A nanobody against a peptidase S26 domain-containing protein

The target was a peptidase S26 domain-containing protein from Candidatus Woykebacteria, or possibly one domain of it: MWFPFSRYKVVGHSMEPTFRDGDPLWVNRLSYLFSSPKLDDIVTIQLQGQRGKVLLKKIKKVTKDSKYFVEGLNKTDSYDSRHFGPIDKNKILGKVIKKY

The starting nanobody, numbered sequentially rather than by an antibody scheme, was: QVKLQESGGGLVQPGESLTLSCAVSVRVSDLNSTGWYRQAPGKQREMVASITDDGDTYYLDSVKGRFTVSRDNTKNTVKLQMNSLKPEDTAIYYCNAVKSEGYGYKHYWGQGTQVTVSS

The two are predicted to dock like this:
Amino acid sequence: MWFPFSRYKVVGHSMEPTFRDGDPLWVNRLSYLFSSPKLDDIVTIQLQGQRGKVLLKKIKKVTKDSKYFVEGLNKTDSYDSRHFGPIDKNKILGKVIKKY
Amino acid sequence: QVKLQESGGGLVQPGESLTLSCAVSVRVSDLNSTGWYRQAPGKQREMVASITDDGDTYYLDSVKGRFTVSRDNTKNTVKLQMNSLKPEDTAIYYCNAVKSEGYGYKHYWGQGTQVTVSS
Repeated sequence: MWFPFSRYKVVGHSMEPTFRDGDPLWVNRLSYLFSSPKLDDIVTIQLQGQRGKVLLKKIKKVTKDSKYFVEGLNKTDSYDSRHFGPIDKNKILGKVIKKY
Repeated sequence: QVKLQESGGGLVQPGESLTLSCAVSVRVSDLNSTGWYRQAPGKQREMVASITDDGDTYYLDSVKGRFTVSRDNTKNTVKLQMNSLKPEDTAIYYCNAVKSEGYGYKHYWGQGTQVTVSS
């Protein structure tokens, strides 16, 4: 499969007001195959292997041991690293390349 | 459906301690996280402390070393021990739980309990 982009429809309110429930996004699922996630990237993540839900978050901090502290933009309605700590790269599925 | 009920708030002097308690209507171990948020007058609600289903804890930087979150799975309660309280800690404290539901994670909230630290 050589087409790295997929559509992602935003679910929930954790990225409001910038991304609203139902917003269509393009996600590059190969962005991080050969490069590392960076501060301020908007990413899709999955916490519990393939059974976990896909969440949309922003990278707020990269730790010295190459873990990623992620947060939603809607601070009171986001389940994120403030709750579960920084995550490994393998939980990051792709980079949002939204075009407006 | 998860129901949460806080208790233990009150008026205290700087340097004193309080323990907040939250009764949870389901097994606490069945929730992705439980913990505490607070909201001071004129400010946005902020996460203060959380404890995950694995027992890991996370804290707001300004409360690290002073506050301790814990849970009792047999009593289905979550507690926040608040030591060395400061006027800046004055806020309504909300018990919070997060549970995996549908396509996402749902937050549940208690009614809040007032903590006031006199100046």

The site lay mostly on the target's loop from K75 to G85, together with V11, K53 and the strand residue L55. The binder's CDR3 met target K53, L55 and D77 to Y79, CDR2 met R82 to G85, and CDR1 and the framework added contacts from T76 to H83. Nothing here was measured: the structures were computed, and each outcome reflects how a model scored the interface.

The first candidate was Y103->D, at a CDR3 tyrosine that grazed target V11 and K53. It scored level with the starting design, which remained the incumbent. The aspartate rested against V11, and the ring appeared dispensable.

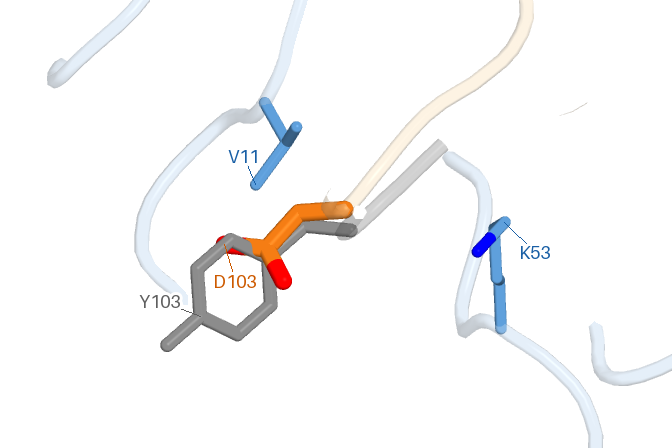
Y103->D near target V11 and K53, with the old side chain gray, the new one orange and target residues blue. Here and below, any dashes link polar atoms that lie close in one sampled model; the text counts only contacts that most of the models share.

Next came Y105->D, also in CDR3, where the tyrosine lay against target K53, L55 and Y79. The result was a large predicted loss. The binder could no longer be placed reliably, probably because a short, charged side chain could not cover the nonpolar surface those residues offered.

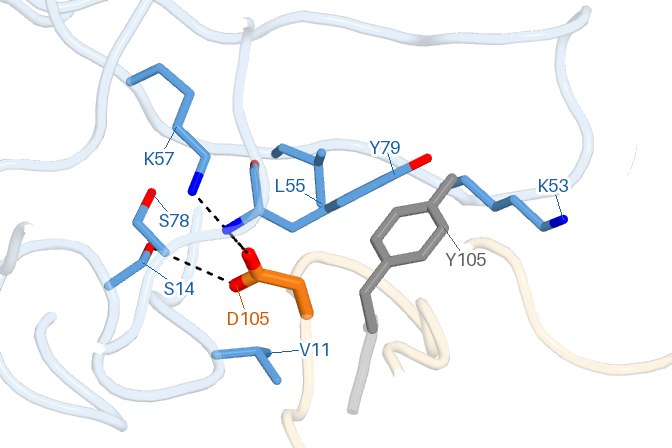
Y105->D with target K53, L55 and Y79.

S50->R replaced a CDR2 serine that hydrogen bonded to the backbone of target R82 and H83. This candidate was far inferior by the score, and its pose was uncertain. A long arginine may have found no room so near the target's backbone.

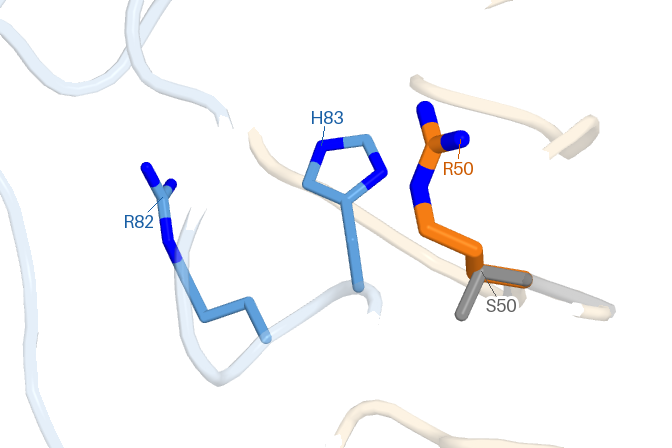
S50->R laid onto the incumbent's pose, beside target R82 and H83.

S50->D exchanged the same serine, with its two backbone partners, for a small acid. A predicted loss followed, again without a dependable pose. Since both charges fared badly, the position seemed to prefer something small and neutral.

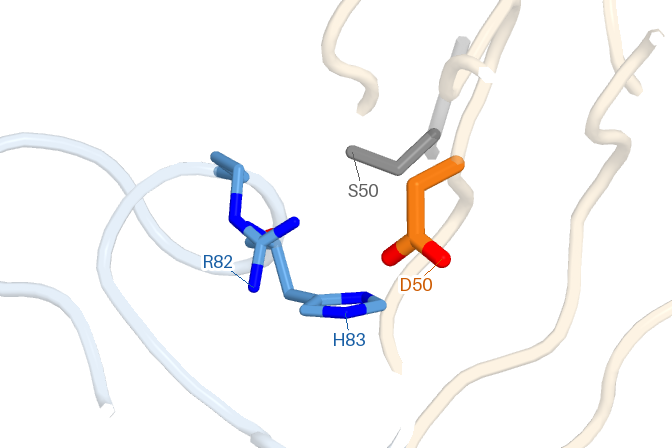
S50->D beside target R82 and H83.

In CDR3, H107->Y altered a histidine that leaned on target D77 and hydrogen bonded to the backbone of S78. It was inferior by the score. No trustworthy pose emerged, but the longer tyrosine plausibly could not reproduce that bond's geometry.

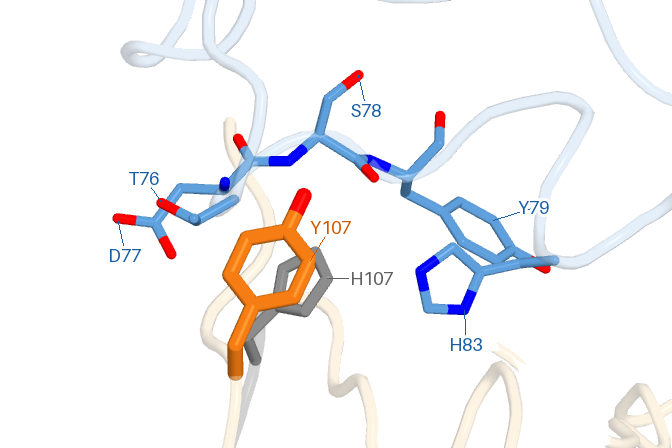
H107->Y with target T76 to Y79 and H83.

Y103->V returned to the binder tyrosine at the fringe of target V11 and K53. Predicted binding was essentially unchanged, and the edit was not kept. Valine brushed the same pair just as lightly, as might be expected at a tolerant rim.

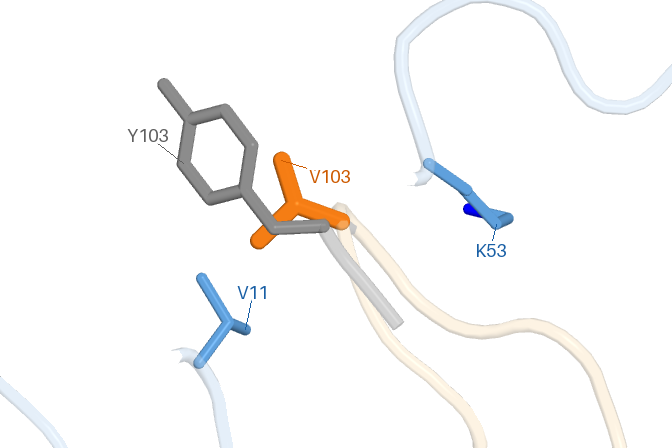
Y103->V near target V11 and K53.

The next candidate combined Y58->V/N96->D/V98->F. Binder Y58, in CDR2, covered target H83, F84 and G85 and hydrogen bonded to the F84 backbone. In CDR3, N96 skimmed target H83 and V98 sat against target Y79. The score showed no real change, so the incumbent stayed.

Binder V58 met only target R82, D96 still skimmed H83, and F98 spread over S78, Y79 and H83. Binder H107 traded its contacts for a bond to the target's T76 backbone, and S50 lost its bond to R82. Gains and losses may have cancelled.

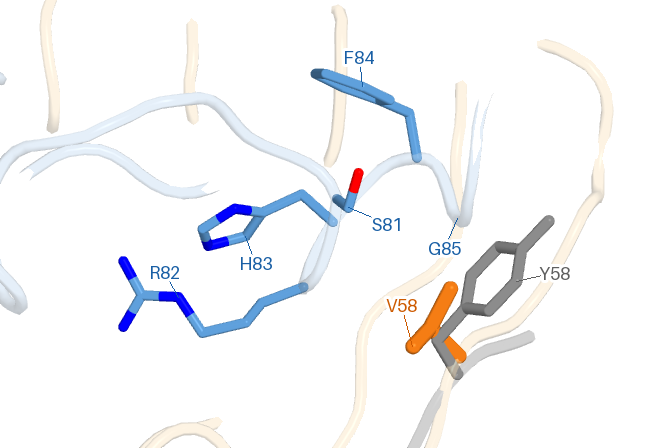
Y58->V with target S81 to G85.

Another combination was T52->Y/N96->F/Y105->Q. Binder T52, in CDR2, had only glancing contact with target H83 and F84, as N96 did with H83, while Y105 lay across K53, L55 and Y79. The predicted loss was large, and the pose unresolved. Removing the ring at 105 was a likely cause, given Y105->D, but the two new aromatics could also have crowded target H83.

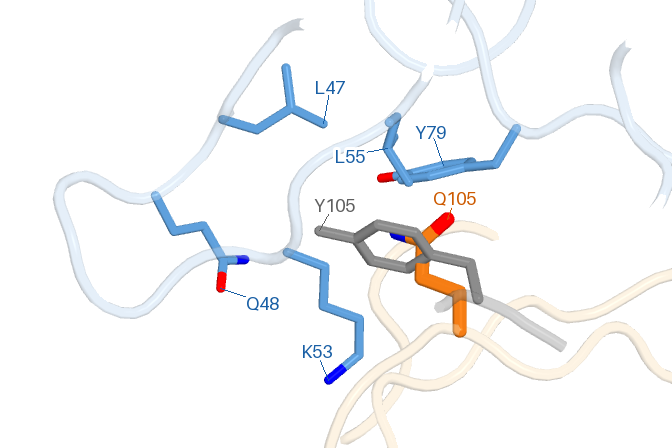
Y105->Q laid onto the incumbent's pose, with target K53, L55 and Y79.

V98->I added one carbon to the CDR3 valine touching target Y79. It gave a predicted gain and became the incumbent. Isoleucine kept Y79 and reached target H83, against which binder S50 now also settled. The extra carbon probably filled space between the two target rings.

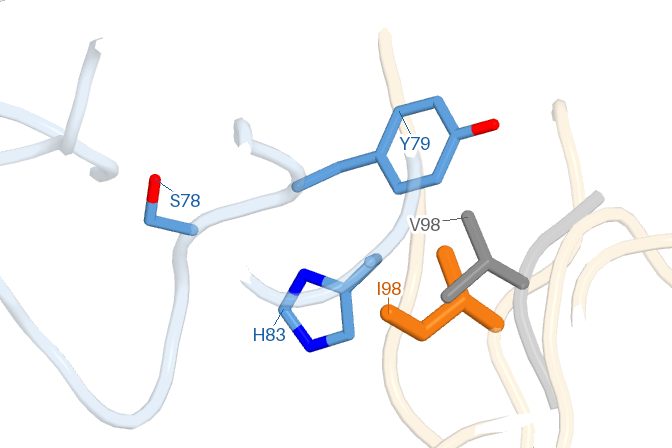
V98->I with target S78, Y79 and H83.

On that background came V28->I/T57->A/Y103->D. Neither V28 in CDR1 nor T57 in CDR2 had a lasting target contact, and Y103 grazed target V11 and K53. The candidate was superior by the score, and all three edits were carried forward.

Binder D103 rested on target V11, while I28 and A57 stayed out of the interface. Because Y103->D alone had been neutral on the starting design, the contacts did not explain the gain, and no single edit could be credited.

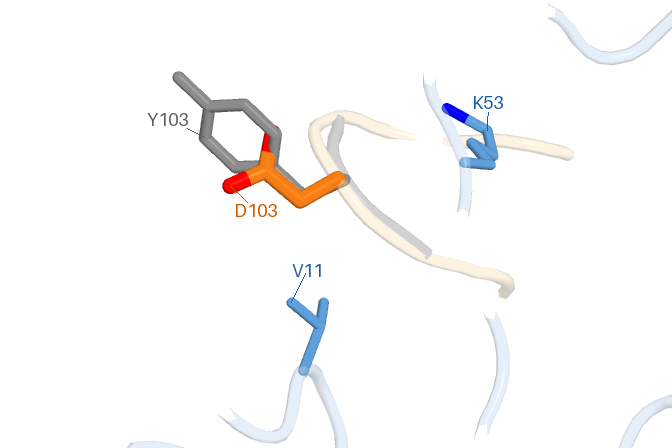
Y103->D with target V11 and K53.

E101->V/D103->R/H107->N changed three CDR3 residues. E101 had no consistent partner, D103 touched target V11, and H107 held target D77 and the S78 backbone. Together the edits brought a predicted loss.

Binder V101 remained unengaged, N107 preserved the histidine's contacts, and R103 only brushed target V11, G52 and K53. A positive charge near that lysine may have been unfavorable, though the edits were not tested separately.

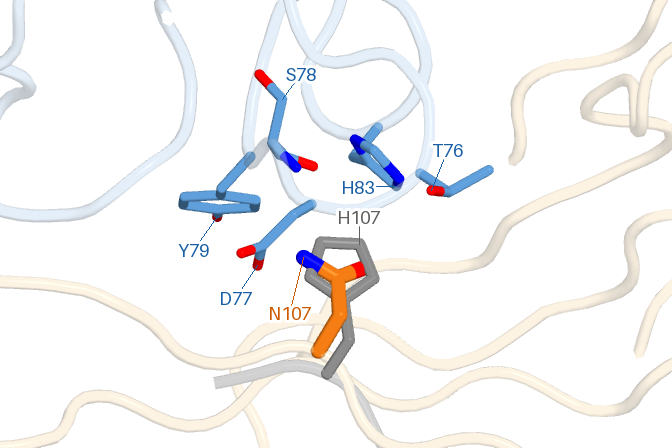
H107->N with target T76 to Y79 and H83.

N32->A shortened a CDR1 asparagine lying against target Y79. It tied with the incumbent and was not retained. Alanine still touched Y79, suggesting that the amide mattered little. A hydrogen bond that binder Y105 had by then formed with target Q50 disappeared without evident cost.

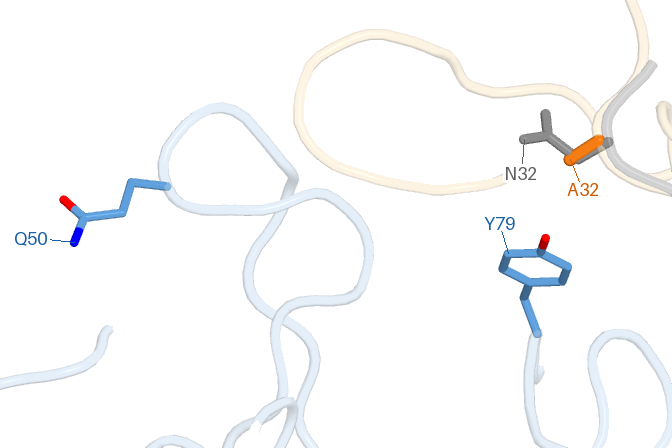
N32->A with target Q50 and Y79.

With H107->S, the binder histidine on target D77 and the S78 backbone gave way to a much smaller residue. By the score, this was inferior. Serine hydrogen bonded to D77, and binder S33, Y37 and S50 gained contacts with target H83. These apparently did not make up for the ring's packing and its bond to S78.

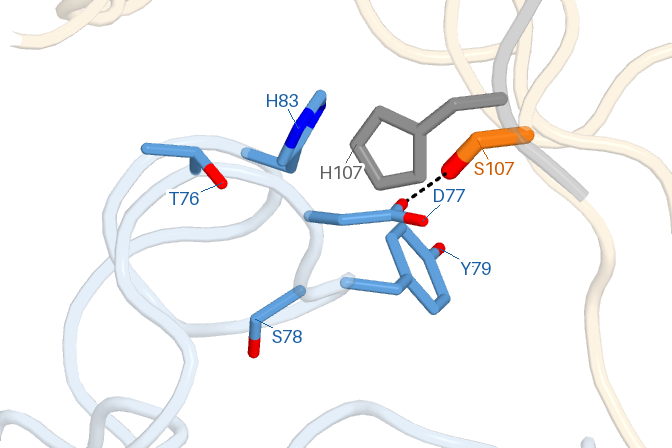
H107->S with target T76 to Y79 and H83.

T52->R lengthened the CDR2 threonine at the edge of target H83. The predicted effect was neutral, leaving the incumbent in place. Arginine lay along target H83 and F84 and bonded to the F84 backbone, while binder M47 gained H83 and Y58 gained F69. However, binder Y58 came off H83 and F84, and S50 stopped packing against H83, so contacts seemed mainly to have been exchanged.

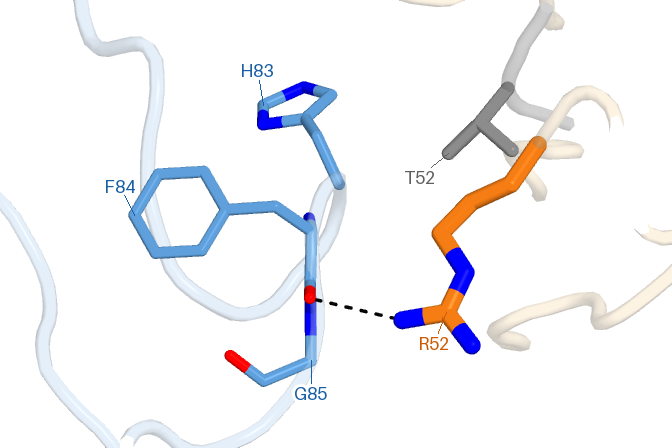
T52->R with target H83, F84 and G85.

Y105->W enlarged the binder tyrosine that bonded to target Q50 and covered K53, L55 and Y79. The outcome was a predicted loss. Tryptophan met only S78 and Y79. Although binder N32 and T52 gained contacts, S50 and Y58 lost packing around target H83. Being aromatic was evidently not enough, perhaps because K53 and L55 also needed covering.

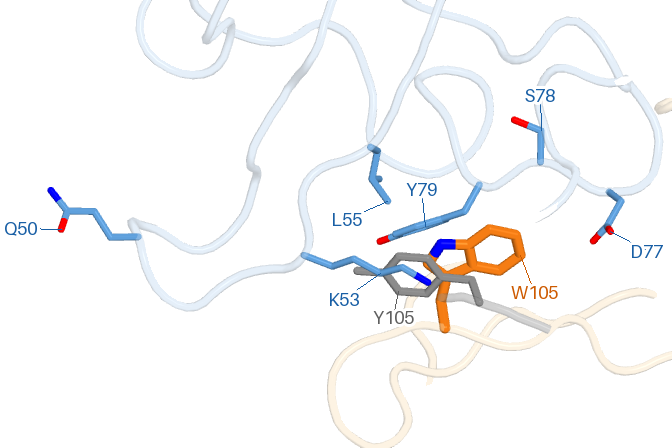
Y105->W with target Q50, K53, L55, S78 and Y79.

Y58->W made the same swap in CDR2, where the tyrosine spanned target H83, F84 and G85. It proved inferior by the score. Tryptophan kept those partners and added target P86, but binder S50 lost its bond to the R82 backbone. The bulkier ring may have disturbed that neighboring fit.

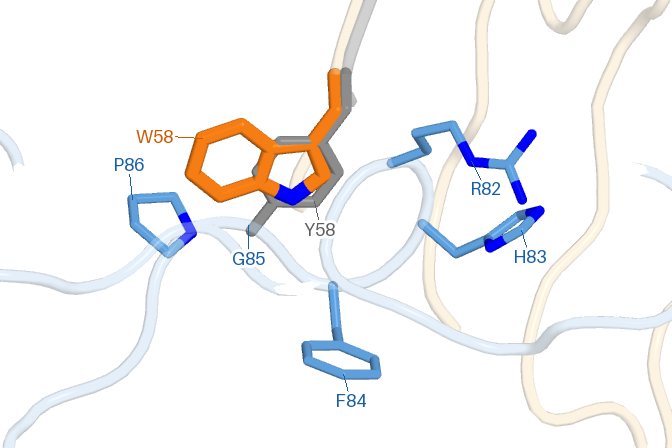
Y58->W with target R82 to P86.

T52->N revisited the binder threonine that scarcely reached target H83. This was a predicted gain, and the candidate became the incumbent. Asparagine hydrogen bonded to the H83 backbone, and the only contact lost elsewhere was the bond from binder Y105 to target Q50. Unlike arginine, the compact amide seemed able to reach the backbone without displacing its CDR2 neighbors.

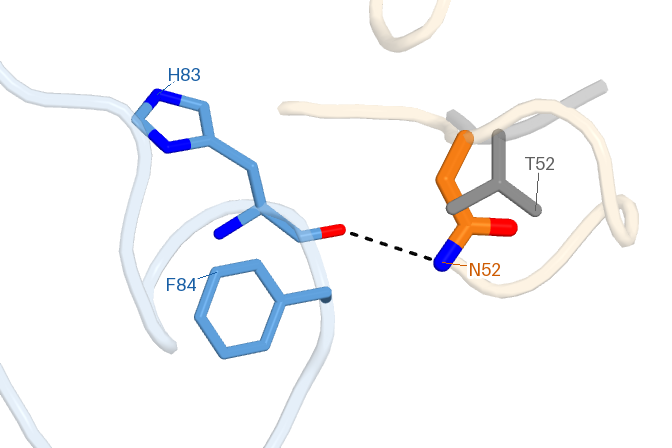
T52->N with target H83 and F84.

That candidate was the best overall, carrying V28->I/T52->N/T57->A/V98->I/Y103->D. It was far superior to the start by the score, and its interface was predicted with confidence.

Its sequence was: QVKLQESGGGLVQPGESLTLSCAVSVRISDLNSTGWYRQAPGKQREMVASINDDGDAYYLDSVKGRFTVSRDNTKNTVKLQMNSLKPEDTAIYYCNAIKSEGDGYKHYWGQGTQVTVSS

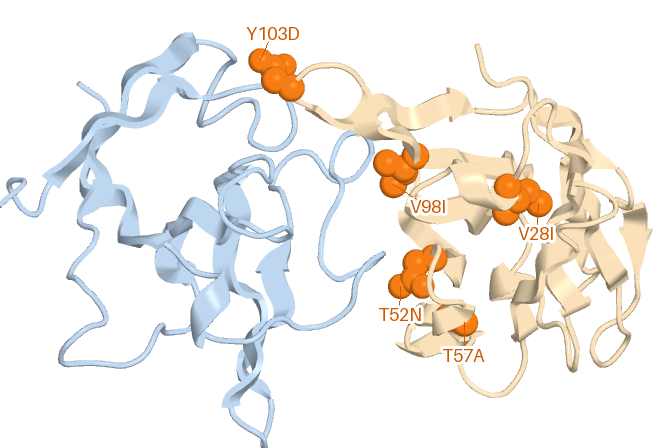
The final complex, with the target pale blue, the binder pale orange and side chains that differ from the start as orange spheres.

The predictions favored a binder that packed around target Y79 and H83 and offered neutral hydrogen-bonding groups to that loop's backbone. For packing, this meant isoleucine at binder position 98 between the two rings, tyrosine at 105 across target K53, L55 and Y79, and tyrosine at 58 along R82 to G85. For the backbone bonds, it meant a small serine at binder position 50, a compact asparagine at 52 and histidine at 107. Binder positions 32 and 103 were more forgiving, though arginine at 103 remained suspect. The predictions argued against charge or bulk at 50, removing the ring at 105, tryptophan at 58 or 105, and tyrosine or serine at 107.